The target was the protein VirB1 from Rhizobium radiobacter. Its binding site comprised helical segments and adjoining loops, where hydrophobic side chains lay among charged ones. All structures and binding effects described here were predicted by a model, and experiments might show otherwise.

Target sequence: EFDHVARKCAPSVATSTLAAIAKVESRFDPLAIHDNTTGETLHWQDHTQATQVVRHRLDARHSLDVGLMQINSRNFSMLGLTPDGALKACPSLSAAANMLKSRYAGGETIDEKQIALRRAISAYNTGNFIRGFANGYVRKVETAAQSLVPALIEPPQDDHKALKSEDTWDVWGSYQRRSQEDGVGGSIAPQPPDQDNGKSADDNQVLFDLY

Starting minibinder, 66 residues: NDDEVEEEIERLLEAVREAKPKSKSEFDIALIELIEFLYENGFFDGSSAGERLLDALIAFYDSVMR

Co-folded model of the target and the binder:
């Protein structure tokens, strides 16, 4: 199941964050393909056929968002991701975590960590720390998180055990406490219409050392 | 209503101006709060005016945050 694979393949990012993004990006479909060059959204049930389509369109120099986490093909080389791997849950989750970490500045307080995570989520979608707030993407991810976090897991007093936050970061606990909106109504999450993706890859180089 | 929206925008702009010299973190929070308010109120609707507004805000953010 998703939680097990996420903890194994992407332990540096909270499972709730990864699940919210997967819901918004692919509705948990590891074979989802969106072709940014043609505007097509492709649905496949066979992994081999999906892989062949990805290879063929990459040979034609199309820009594709591929798999569970909708990793853009321009990032494949830097992330060590093949077309076959991008269509598998574990490599897709690992790649997404690396992308989020590359844009996550951290912080000393919970509020600083929250805004840093929200910025990283904006950049995940758009390549830009701000544009994902203006196109509604960050809100969609936050709404999706509400439907995925169990109601009322409030750790009573286990400060020593719960949330070893230095190794894993997650905004959903604080966001859920403040949010009263239903997350159910937003279960269908269309892809953002246009992103100025294809921006610099320079910022991503540094974070491969953290893995 | 439009008057309340305009008043809140002025308040958020003042918060951004006050936060900028204090710290990048305070600036970041204040600017994102302004952008979210603008989104909620339809200012980023795909029009050329909305796109120019967003481009200006992004350029401003980049000039402060690098």
């Amino acid at each position: 199941e998703f939680d097990h694979v996420a903890r194994k393949c992407a332990p540096s990012v909270a499972t709730s964050t990864l699940a919210a993004i997967a819901k918004v990006e692919s509705r948990f479909d590891p074979l989802a393909i969106h072709d940014n060059t043609t505007g097509e959204t492709l649905h496949w049930q066979d992994h081999t056929q999906a892989t062949q389509v990805v290879r063929h369109r990459l040979d034609a120099r199309h820009s594709l968002d591929v798999g569970l986490m909708q990793i853009n093909s321009r990032n494949f080389s830097m992330l060590g991701l093949t077309p076959d791997g991008a269509l598998k849950a574990c490599p897709s989750l690992s790649a997404a975590a690396n992308m989020l970490k590359s844009r996550y500045a951290g912080g000393e307080t919970i509020d600083e960590k929250q805004i840093a995570l929200r910025r990283a989520i904006s950049a995940y979608n758009t390549g830009n720390f701000i544009r994902g707030f203006a196109n509604g993407y960050v809100r969609k991810v936050e709404t999706a998180a509400q439907s995925l976090v169990p109601a009322l897991i409030e750790p009573p007093q286990d400060d020593h055990k719960a949330l070893k936050s230095e190794d894993t970061w997650d905004v959903w606990g604080s966001y859920q406490r403040r949010s009263q909106e239903d997350g159910v109504g937003g279960s269908i999450a269309p892809q953002p219409p246009d992103q100025d993706n294809g921006k610099s890859a320079d910022d991503n180089q540094v974070l491969f050392d953290l893995y | 209503n439009d008057d309340e929206v305009e008043e809140e925008i002025e308040r958020l702009l003042e918060a951004v101006r006050e936060a900028k010299p204090k710290s990048k973190s305070e600036f970041d929070i204040a600017l994102i709060e302004l952008i979210e308010f603008l989104y909620e109120n339809g200012f980023f609707d795909g029009s050329s005016a909305g796109e120019r507004l967003l481009d200006a805000l992004i350029a401003f953010y980049d000039s402060v945050m690098r």

Initially, binder helix 2 laid I29, I32 and I35 across a patch formed by target I115, I130, F133 and A134, while helix 3 lay against target F129, I130, R131 and A134. Binder D28, E36, E40 and D55 formed salt bridges with target R119, R118, R139 and R131, respectively. Each variant was built on and compared with the best design so far, called the reference.

The mutation Y61H, in binder helix 3, had a slightly positive predicted effect. The tyrosine had rested against target F129 and I130, whereas the smaller, more polar histidine touched only I130. The contacts did not explain the gain. H61 was carried forward.

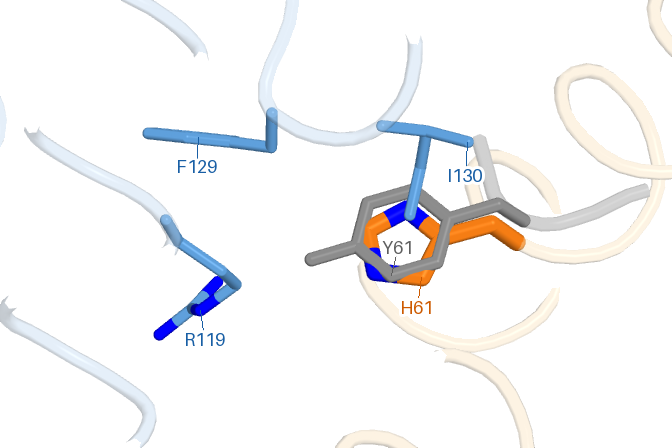
Y61H beside target R119, F129 and I130, with the old side chain in gray, the new one in orange and target residues in blue. Here and below, any dashes link polar atoms that lie close in one sampled model; the text counts only contacts that most of the models share.

E36R, in helix 2, was disfavored by the calculation. The glutamate had paired with target R118 while lying near the like-charged E142. Arginine kept the contact with target F133 and bridged to E142, but placed a positive charge beside R118 and R139. Repulsion from these arginines probably outweighed the new pairing.

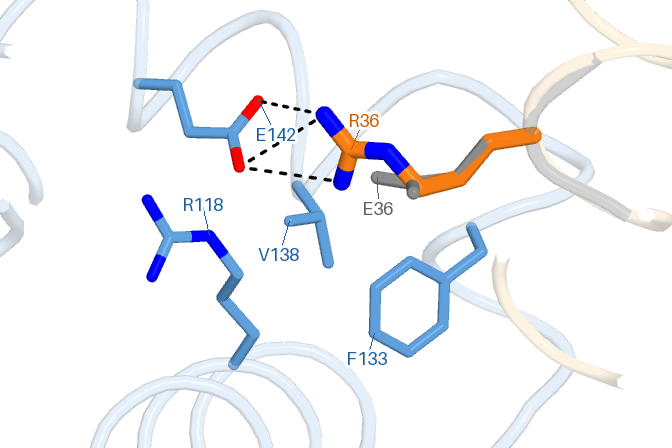
E36R with target R118, F133, V138 and E142, the old binder superimposed on the new pose.

The calculation favored D28E, also in helix 2, and this variant became the reference. Both acids contacted target I115 and R119 and formed a salt bridge with R119. Since the partners were unchanged, the extra methylene may have let the carboxylate meet the arginine with better geometry.

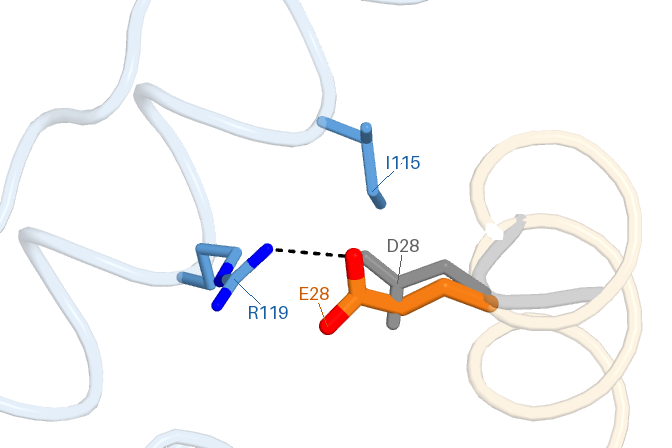
D28E with target I115 and R119, the old binder superimposed on the new pose.

Together, S25N in helix 2 and L54W in helix 3 had a strongly negative predicted effect. Binder N25, like the serine, only grazed target E112 and I115. The tryptophan kept the leucine's contacts with target R131 and A134 and added I130, while binder I35 lost touch with I130 and binder Y39 with A134. The bulky ring may have crowded the hydrophobic patch, although neither mutation was tested alone.

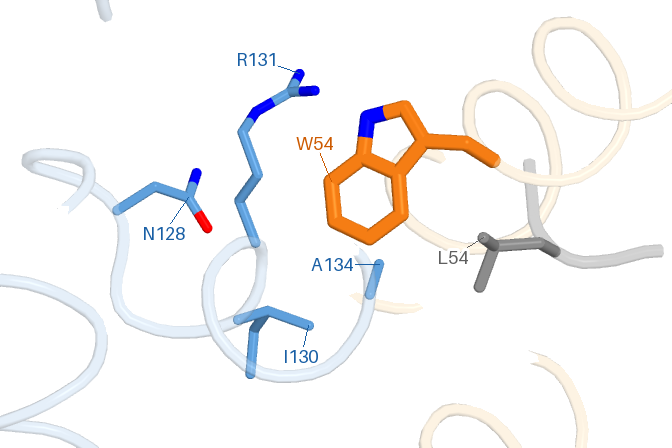
L54W with target N128, I130, R131 and A134.

For Y39N, in helix 2, the predicted effect was neutral, and the reference was retained. The tyrosine had covered target A134, N135 and G136, while asparagine reached only A134. The ring's wider coverage therefore seemed to contribute little.

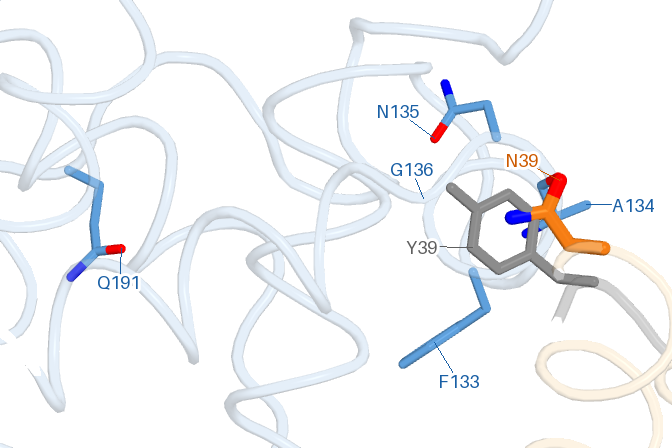
Y39N with target F133, A134, N135, G136 and Q191.

A15E was neither favored nor disfavored, and was not kept. This helix 1 position made no lasting contact with the target as either alanine or glutamate, so the added charge had no partner across the interface.

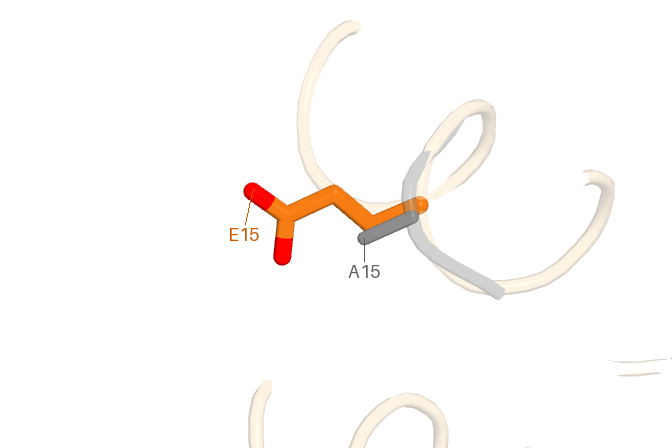
A15E, with no target residue near enough to be drawn.

The predicted effect of E36Y was slightly negative. In the reference, binder E36 now bridged to both target R118 and R139. Tyrosine gave up those salt bridges, but lay against target F133, R139 and Y175 and hydrogen-bonded to E142. Elsewhere, binder E8 gained a salt bridge with target R178, while binder I29, I35 and Y39 lost some packing. The new interactions apparently made up for much, but not all, of what was lost.

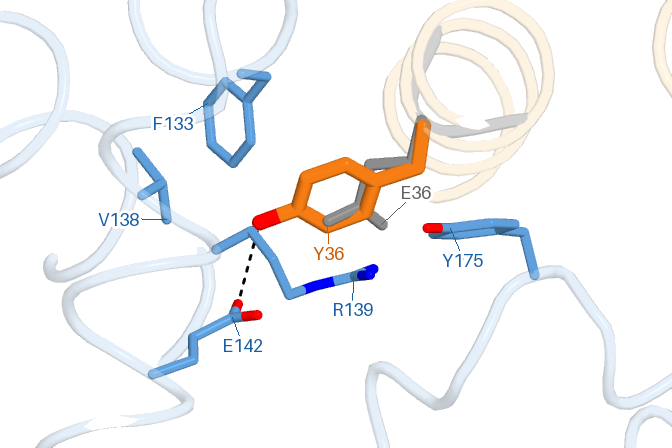
E36Y with target F133, V138, R139, E142 and Y175, the old binder superimposed on the new pose.

The charge reversal E33K, in helix 2, left the prediction essentially unchanged. The glutamate had no stable target partner, whereas the lysine, along with binder I29, touched the target's C-terminal Y211. These contacts outside the main site brought no evident benefit, and E33 stayed.

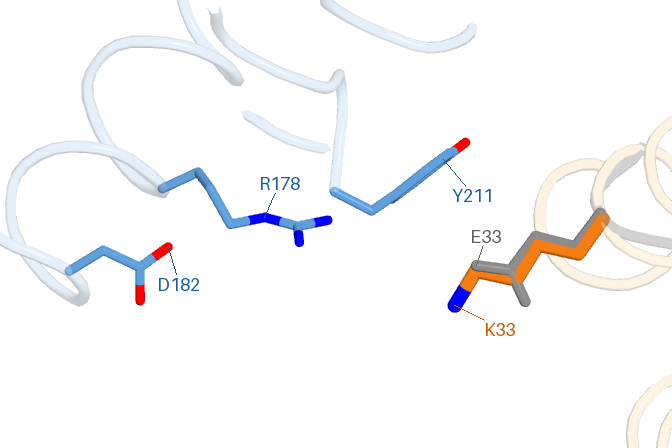
E33K with target R178, D182 and Y211.

A variant combining I32W and I58Y was strongly disfavored by the calculation. From helix 2, I32 had contacted target I115, I130 and F133, and from helix 3, I58 had contacted target I130 and R131. The mutated binder could not be placed reliably, so its contacts could not be interpreted. Large aromatic rings plausibly did not fit where the isoleucines met target I130, but either mutation or both could have been responsible.

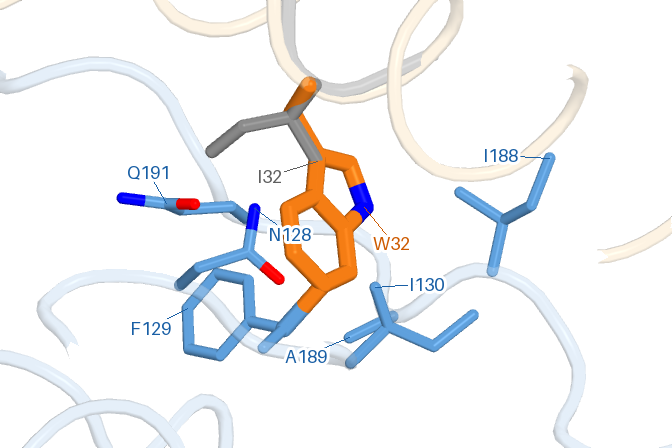
I32W with target N128, F129, I130, I188, A189 and Q191, the old binder superimposed on the new pose.

Pairing S25L with Y39R, both in helix 2, gave a slightly positive predicted effect. Where the serine had only brushed the surface, leucine settled against target D111 and E112. Arginine preserved the tyrosine's contacts with target A134, N135 and G136 and added a hydrogen bond to the backbone of F133. It also sat near the like-charged target R139, which lost its salt bridge to binder E40, perhaps limiting the gain. Both mutations entered the reference, their separate contributions unresolved.

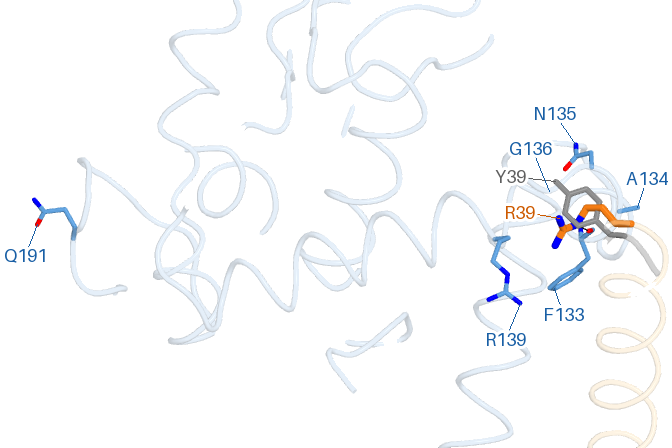
Y39R with target F133, A134, N135, G136, R139 and Q191.

R17I, in helix 1, made no appreciable difference to the prediction and was not adopted. Neither side chain engaged the target consistently. Some contacts shifted elsewhere, with target R139 exchanging binder E36 for E40 as its salt-bridge partner.

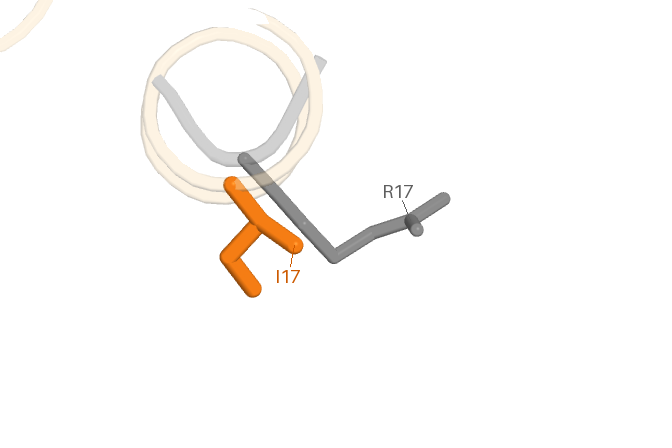
R17I, with no target residue near enough to be drawn.

The calculation was indifferent to I35V, in helix 2. Although smaller by a methylene, valine still reached target I130, F133 and A134, which suggested that either branched hydrophobic side chain could serve here. The reference kept its isoleucine.

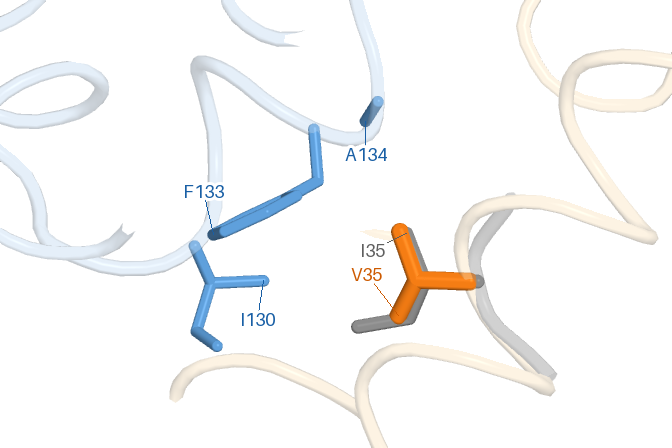
I35V with target I130, F133 and A134.

H61V had a negative predicted effect. Histidine had rested on target I130, which valine scarcely reached. In addition, binder I32 lost contact with target I115, binder I58 with target N128, and binder E36 no longer bridged to target R139. Given that tyrosine had also reached I130 and fared only slightly worse than histidine, a short, β-branched side chain probably lacked the necessary length.

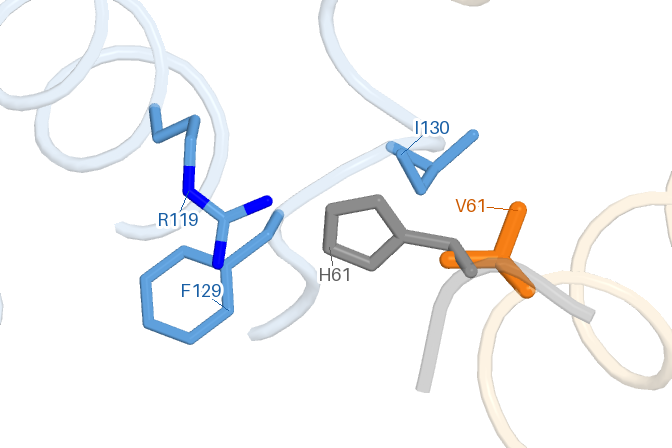
H61V with target R119, F129 and I130.

The calculation strongly disfavored E28L combined with E36R. The two binder glutamates had formed salt bridges with target R119, R118 and R139, and without them no dependable binding arrangement emerged. E36R alone had been less damaging on an earlier reference, so removing the acid at position 28 probably compounded the charge mismatch, although E28L was not examined separately.

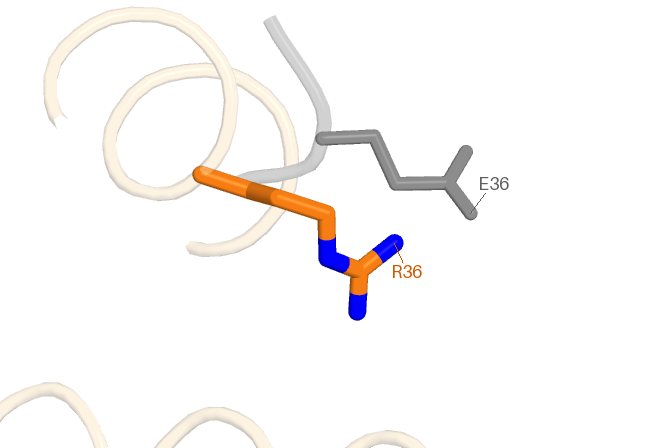
E36R, with the old binder superimposed on the new pose and no target residue near enough to be drawn.

The best design overall carried S25L, D28E, Y39R and Y61H. The calculation strongly favored it over the starting design, and its interface was predicted with confidence.

Final sequence: NDDEVEEEIERLLEAVREAKPKSKLEFEIALIELIEFLRENGFFDGSSAGERLLDALIAFHDSVMR

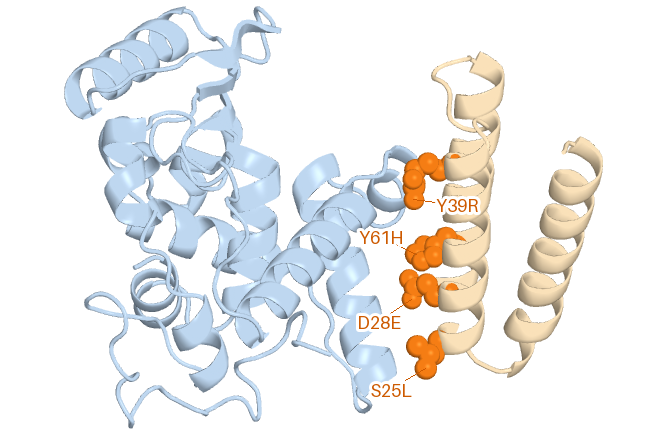
The whole final complex, with the target in pale blue, the binder in pale orange and side chains that differ from the start as orange spheres.

Taken together, the predictions favored a binder with a compact hydrophobic center bordered by acids. Aliphatic side chains at binder positions 29, 32, 35, 54 and 58 covered target I115, I130, F133 and A134, with valine tolerated at 35. Glutamate was the preferred residue among those tried at binder position 28, facing target R119, and at 36, facing target R118 and R139. Binder E51 and D55 paired with target R131, though neither was varied. Around this center, the calculation slightly preferred histidine to tyrosine at binder position 61, and slightly favored leucine at 25 together with arginine at 39. The mutations tried at 15, 17 and 33 offered no advantage. The predictions argued against a positive charge at 36, especially with loss of the acid at 28, and against valine at 61. They also cautioned against bulky aromatics at 32, 54 and 58, although that evidence came only from paired mutations.